# Designing a minibinder for a cichlid arginine–tRNA ligase

This site on the cytoplasmic arginine–tRNA ligase of Pseudocrenilabrinae posed a mixed chemical problem. A helical binder had to cover hydrophobic side chains beside a polar N-terminus and a proline-rich tail, where any backbone group it buried would need a hydrogen-bond partner.

Target sequence: MLNINQRLQEVFGEAIRASCPELDNPPLSIAPSQQGKFGDYQCNSAMSMSQMLKAKGIKMNPREIAEKIITNLPDNELVQKTEVAGPFINIYLQKTFVSKQLSNLLINGVQPPPLPSKKK

Starting binder, 91 residues: GLLKKIYKRVLEAMKSLDPASYEKLREIIEEAFEEDDDDDDDVESLYVAYSKVTSKILRKVAKILSPTLVLIFLDLAQQAFEKLIEKLQNQ

Co-folded model of the target and the binder:
């Protein structure tokens, strides 16, 4: 059950919706960070959210939005800490989560994701 | 086959994430598919092959990547595999 990006999207999606309830379907833009710089993952949603709010007549710069998002992060086992860098949120994974997942995979092997609700 | 294409896409993503490991990762991926020619486009066959090939790749990748990068590598492969399965079952 290795769904790190999906789990991060769920955690940050809740925070994003709480931060800017004015937006319908705000973007969830989370990807691994390049070359291990600026955390393990990076959330890039705040820039697009700022543009969407501006289109609705609401002025909130990307840094303000990023700070609101981290304030609204729900409790989770995945994120050790976050860091706002301009419009970006740098995400650092819990080392205990990483160690447990890797140990499990090495001992038990890699399992495929669940089949979709219907076959072929 | 289709699984090798998934891992080639993951390898290209790793160029940006950890360029220093790229050549060793490429060798690991090529070796993993030398013994098991992945020709099947069938969903059930792909599920069986995915677990087998990915476990083989994990054992070698864990020796050269940091623990976090191993998980990121595997998570990217799983995402690509999920998209492949979704495409085959919908089209």

All structures and outcomes here came from computation, not from an assay. Each variant was built on the best design so far, the incumbent, and compared with it. Substitutions always refer to the binder.

## Helix 4 and the target's N-terminus

The first variant combined L to N at position 58, D to N at 75 and E to K at 82. The leucine had covered target L105 and L106, the aspartate had hydrogen-bonded to the backbone of target I4 and N5, and the glutamate had rested against target P113. The predicted binding outlook was strongly negative. No reliable bound arrangement emerged, so the cause was unclear, though a polar amide plausibly suited the leucine patch poorly.

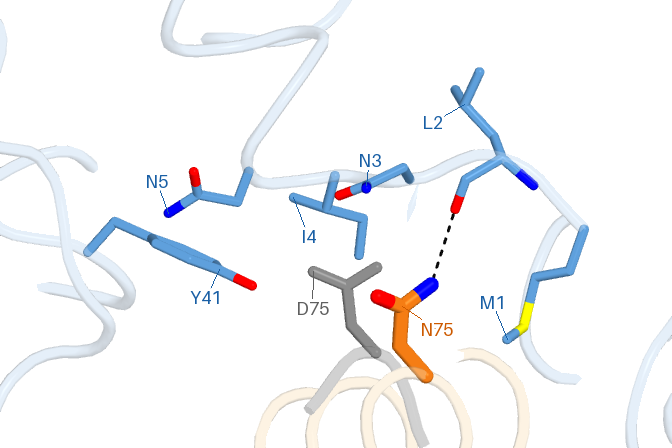
D to N at position 75 beside target N3, I4 and N5, with the old side chain gray, the new one orange and the target blue. Here and below, any dashes link polar atoms that lie close in one sampled model; the text goes by what most predictions agree on, which may be fewer bonds.

Next came Y to R at position 47, D to Q at 75 and Q to A at 89. Y47 had contacted target P112, L115 and the P114 backbone, D75 had bonded to the N-terminal backbone, and Q89 had grazed the tail. Predicted affinity was similar to the incumbent's. Arginine bonded to the target's P113 backbone and glutamine to that of L2 and I4, suggesting that position 75 could work without a charge.

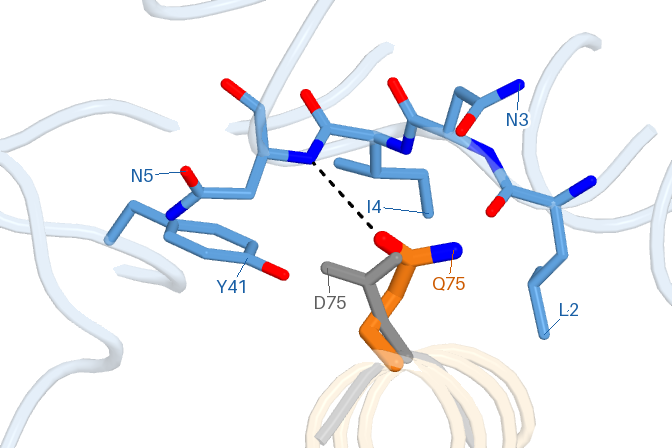
D to Q at position 75, with target L2, N3, I4 and N5.

Q to H at position 78 replaced an amide that hydrogen-bonded to target N3 and the L2 backbone while touching P113. The variant showed a computed loss in affinity. Histidine only lay against target L2, so its rigid ring probably failed to reproduce the flexible amide's bonds.

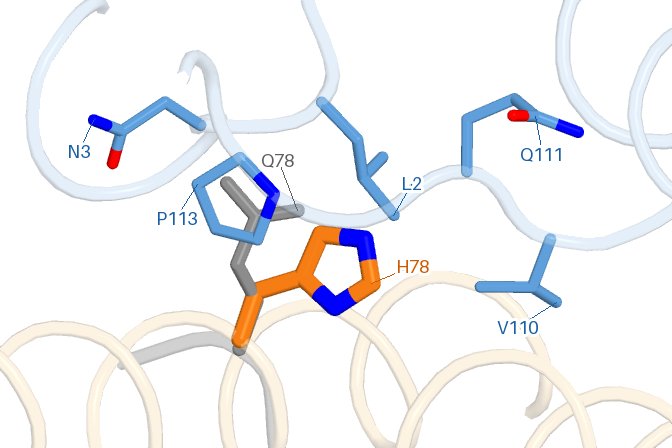
Q to H at position 78, with target L2, N3 and P113.

## Helices 3 and 4 across the site

I to V at position 64 shortened a residue with no lasting target contact. With valine in place, expected affinity was unchanged. It too stayed clear of the target.

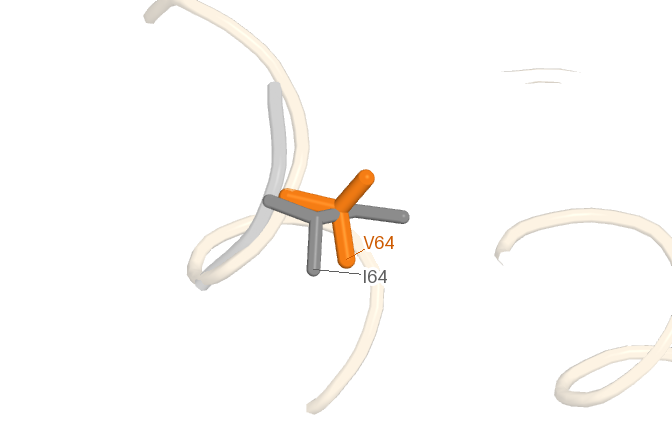
I to V at position 64, with no target residue close enough to draw.

Another variant joined E to D at position 44, S to T at 51 and T to D at 68. E44 had been out of contact, S51 had bonded to the target's V110 backbone, and T68 had touched target D40. The modelled outlook was neutral. Threonine lost the bond, and the new D68 sat near the like-charged target D40, perhaps offsetting that by reaching target V98.

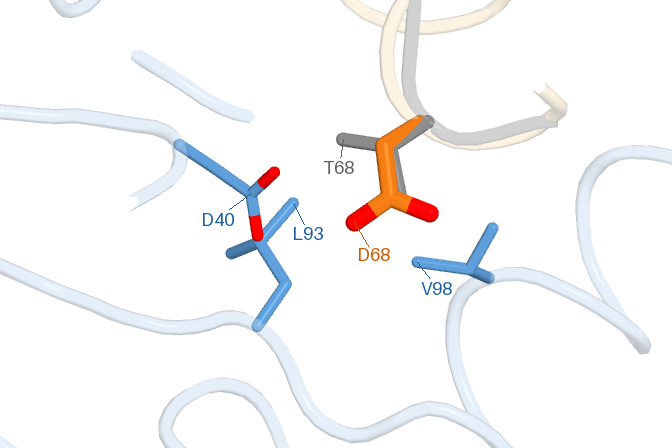
T to D at position 68, with target D40, L93 and V98.

L to I at position 74 altered a side chain resting on target L2. Affinity was predicted to match the incumbent's. Isoleucine only brushed target L105, so the L2 contact seemed dispensable.

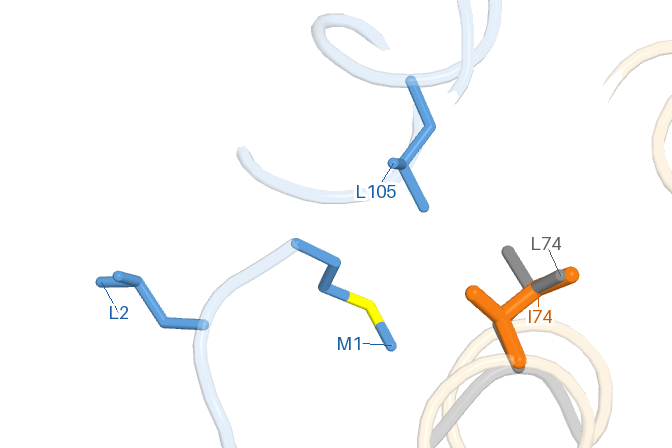
L to I at position 74, with target M1, L2 and L105.

Then came S to N at position 55, E to A at 82 and Q to M at 89. Serine had bonded to the target's V110 backbone, glutamate had touched target P113, and glutamine had skimmed target L115, P116 and K118. The result was a computed gain in affinity, and this variant became the incumbent. Asparagine kept the bond and added contact with target G109 and V110, alanine largely withdrew, and methionine settled against target P116. Fuller coverage of the tail may have helped, but no substitution was tested alone.

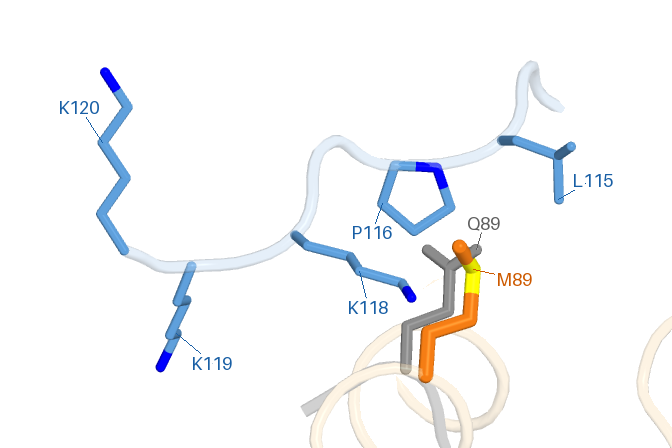
Q to M at position 89, with target L115, P116 and K118.

## The target's P32 segment and helical patch

L to F at position 17 accompanied Q to H at 78 and Q to L at 79. L17 had touched target P32, Q78 had bonded to target L2 and N3, and Q79 had grazed target N5. With these in the sequence, predicted affinity fell. Phenylalanine spread onto target S33 and Q34, leucine made no lasting contact, and histidine bonded to the target's Q111 backbone. Losing the N-terminal bonds again looked a likely cost.

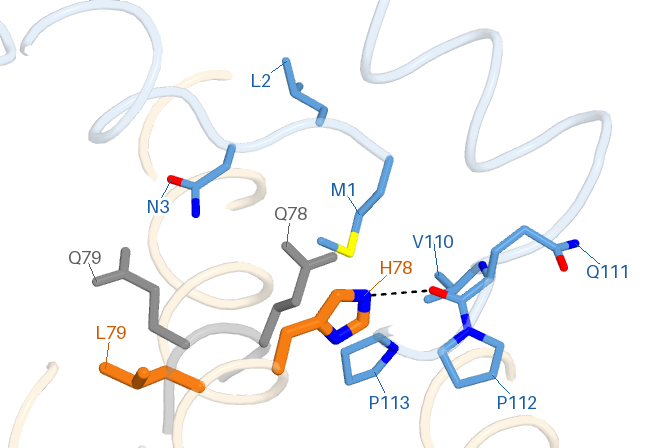
Q to H at position 78 and Q to L at 79, with target L2, N3, Q111 and P113.

The next variant carried N to H at position 55, L to M at 71 and I to L at 72. N55 had held the target's V110 backbone, L71 had nestled among target L2, I4, V98, Q101 and L102, and I72 had met target P32 and Y41. Its computed outlook was negative. Histidine bonded to the target's L106 backbone instead, methionine shifted toward L105, and leucine lost Y41. Side-chain shape may have mattered here, beyond hydrophobicity.

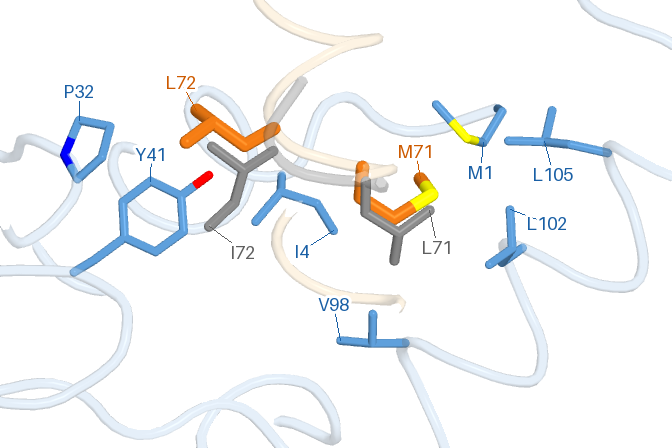
L to M at position 71 and I to L at 72, with target I4, P32, Y41, V98 and L102.

L to N at position 17, Y to D at 47 and I to Q at 85 removed side chains that covered target P32, P112 with L115, and P116, respectively. Predicted affinity was lower than the incumbent's. Asparagine bonded to the target's S33 backbone and glutamine touched L115, but the short aspartate kept only P112 and lost tyrosine's backbone bonds. Reduced nonpolar coverage was a plausible cause.

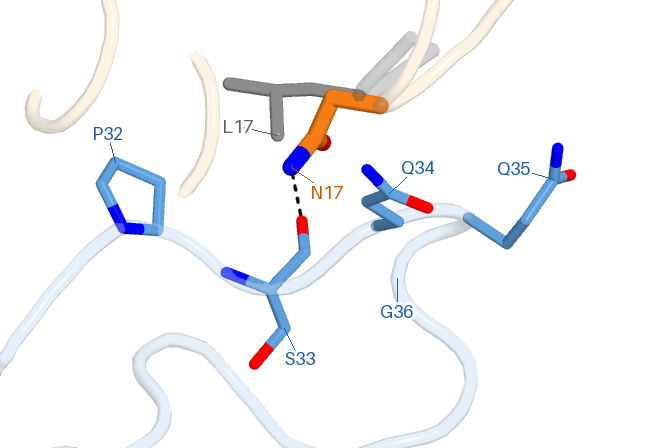
L to N at position 17, with target P32, S33, Q34 and Q35.

L to I at position 74 returned on this incumbent, where the leucine touched target V110. The model showed no real change in affinity. Isoleucine reached target L2, L105 and V110, so extra contacts did not guarantee improvement.

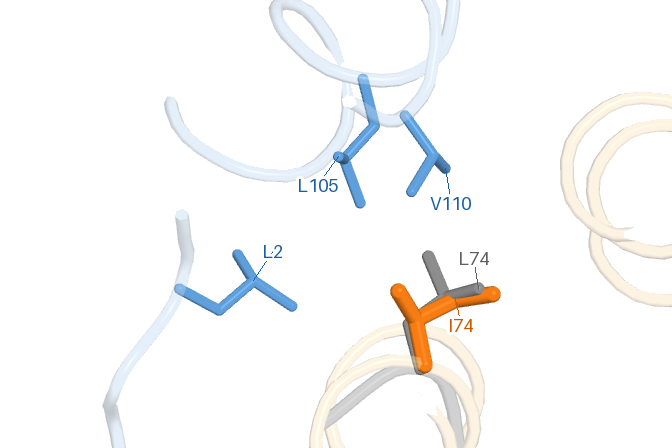
L to I at position 74, with target L2, L105 and V110.

S to A at position 16 came with L to Y at 17 and P to M at 67. S16 had shared a backbone-to-backbone bond with target Q35, L17 had touched target P32, and P67 had touched target L102. Once these were in, expected affinity dropped. The bond survived, tyrosine added target S33 and Q34, and methionine added S99, so the contacts did not explain the loss.

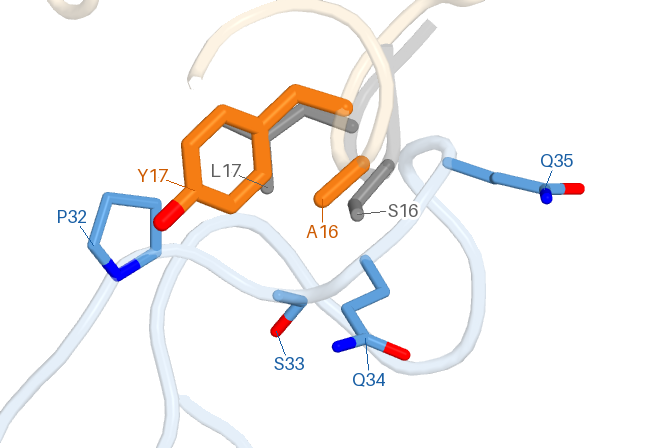
L to Y at position 17 and S to A at 16, with target P32, S33, Q34 and Q35.

## Along the proline-rich tail

V to I at position 43 enlarged a residue that just reached target L115. The predicted outlook was neutral. Isoleucine's contact was equally faint, suggesting a peripheral position.

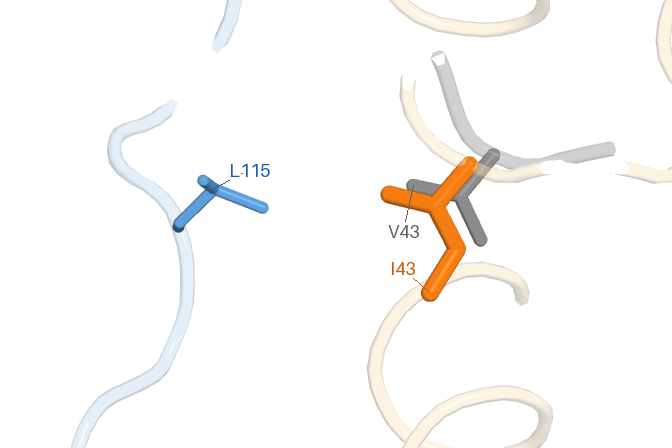
V to I at position 43, with target L115.

Y to R at position 47 was then tried alone. Tyrosine had lain against target P112 and L115 and bonded to the P113 and P114 backbone. Predicted affinity was higher, making this the new incumbent. Arginine kept both nonpolar contacts and the P113 bond, while binder Y50 gained target Q111 and binder S51 regained its bond to target V110. Arginine's long stem and donor-rich tip suit prolines and their carbonyls, but its contacts did not clearly explain an advantage over tyrosine.

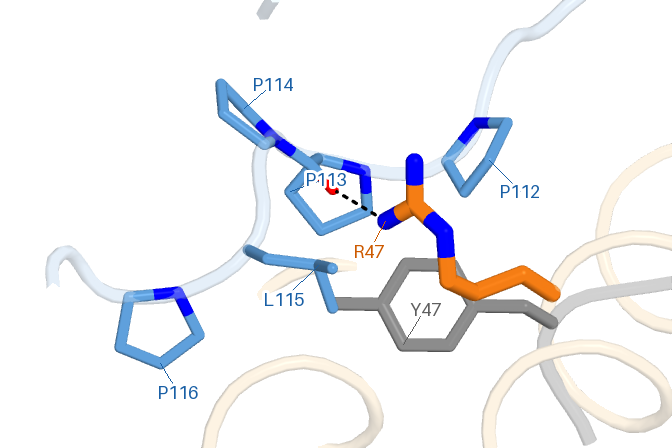
Y to R at position 47, with target P112, P113, P114 and L115.

Next were S to A at position 51, Q to H at 78 and I to Q at 85. S51 had bonded to target V110, Q78 to target L2 and N3, and I85 had skimmed target L115 and P116. Computed affinity showed no appreciable change. Alanine lost its bond, but histidine this time kept the one to the target's L2 backbone, and Q85 bonded to the P113 and P114 backbone, possibly compensating.

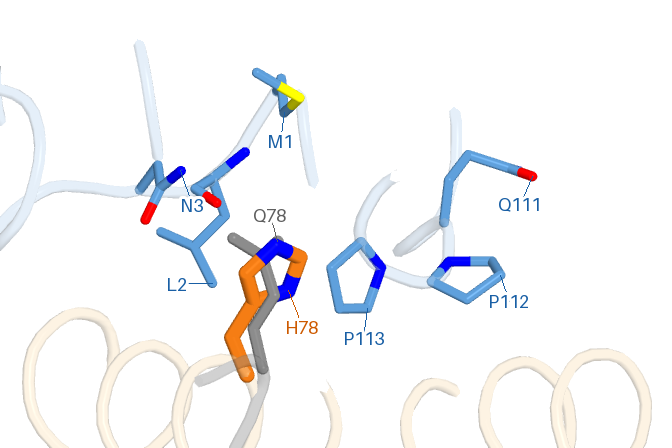
Q to H at position 78, with target L2, N3 and P113.

S to A at position 16, Q to V at 78 and I to F at 85 followed. The originals had respectively engaged target Q35, bridged target L2 and N3 to P113, and grazed the tail. With the replacements, expected affinity was lower. Alanine preserved the backbone bond and phenylalanine met target L115, but valine hardly reached the target. Its inability to hydrogen-bond through its side chain probably contributed.

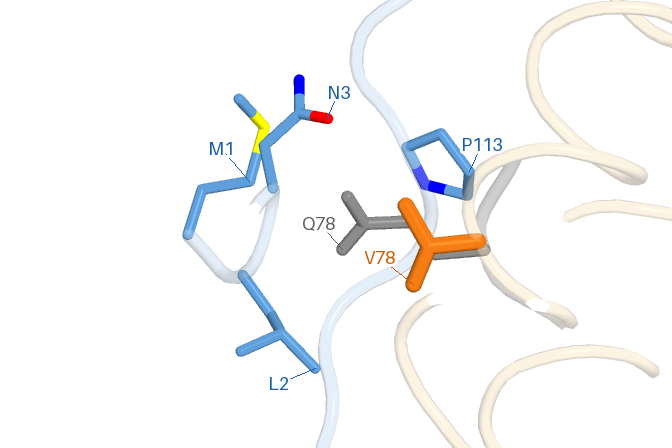
Q to V at position 78, with target L2, N3 and P113.

## The nonpolar contacts of helices 3 and 4

I to D at position 72 was combined with Q to A at 79 and A to L at 82. Isoleucine had covered target P32 and Y41, while the others had brushed target N5 and P113. The modelled outlook was strongly negative. Aspartate hydrogen-bonded to target Y41, alanine lost contact, leucine met P113, and binder Y50 shifted along the tail. Placing a carboxylate against nonpolar rings, near target D40, was the likeliest penalty, though it was not isolated.

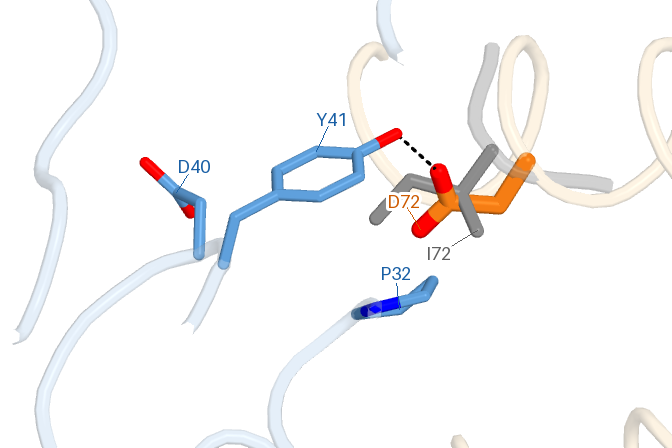
I to D at position 72, with target P32, D40 and Y41.

D to N at position 18, R to Y at 47 and S to I at 51 changed a noncontacting residue, the partner of target P112, P113 and L115, and a donor to target V110. Predicted affinity stayed near the incumbent's. Tyrosine restored the bond to target P114, and isoleucine exchanged serine's bond for contact with P112. Arginine's advantage thus seemed to depend on its surroundings.

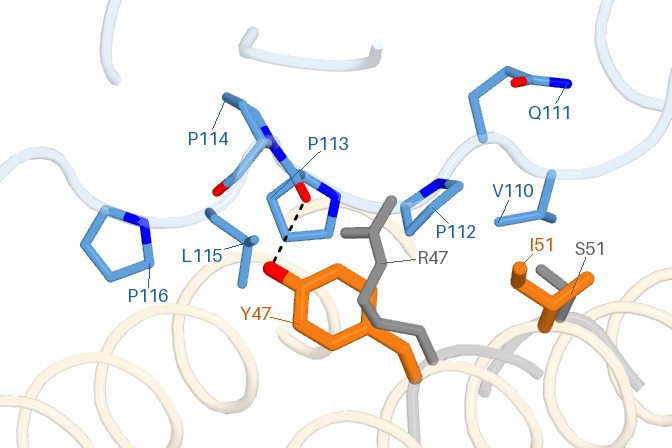
R to Y at position 47 and S to I at 51, with target V110 through P116.

V to A at position 43 came with L to Q at 58 and L to F at 74. V43 had grazed target L115, L58 had covered target L105 and L106, and L74 had brushed target L2 and L105. The variant gave a computed loss in affinity. Alanine stayed marginal, glutamine retained only target L106, and phenylalanine took up L105. As with the earlier asparagine, polarity at 58 was a reasonable suspect.

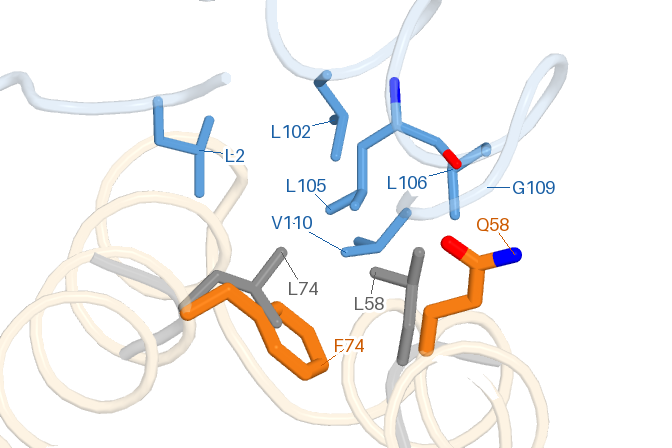
L to Q at position 58 and L to F at 74, with target L2, L105 and L106.

## What the site favored

The best design carried Y to R at position 47, S to N at 55, E to A at 82 and Q to M at 89. It had a confidently modelled interface and better predicted binding than the start.

Final binder: GLLKKIYKRVLEAMKSLDPASYEKLREIIEEAFEEDDDDDDDVESLRVAYSKVTNKILRKVAKILSPTLVLIFLDLAQQAFAKLIEKLMNQ

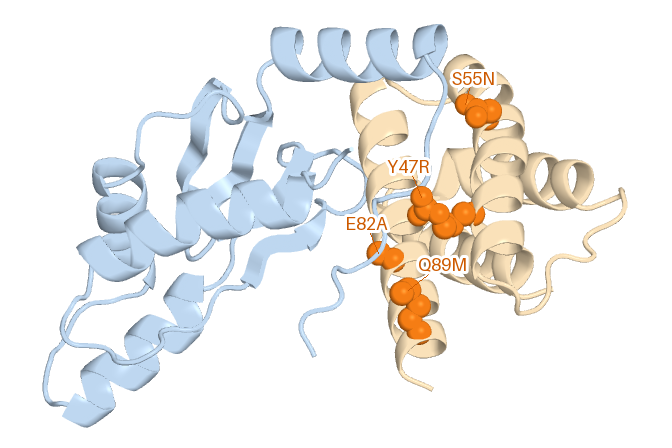
The final complex, with the target pale blue, the binder pale orange and side chains that differ from the start as orange spheres.

The predictions favored a nonpolar center, with binder L58 over target L105 and L106, L71 among target I4, V98 and L102, and I72 against target P32 and Y41. At the target's N-terminus, they favored hydrogen-bonding side chains: aspartate or glutamine at binder position 75, and glutamine most dependably at 78. Along the tail, they favored a long hydrogen-bond donor at 47, with N55 at the target's V110 backbone and M89 against its P116, although those two were only tested as part of a group.

The changes to avoid, judging mostly from combined substitutions, were polar residues at 58 or 72, aspartate at 47, replacements for leucine at 17, and anything at 78 that gave up the bond to the target's L2 backbone.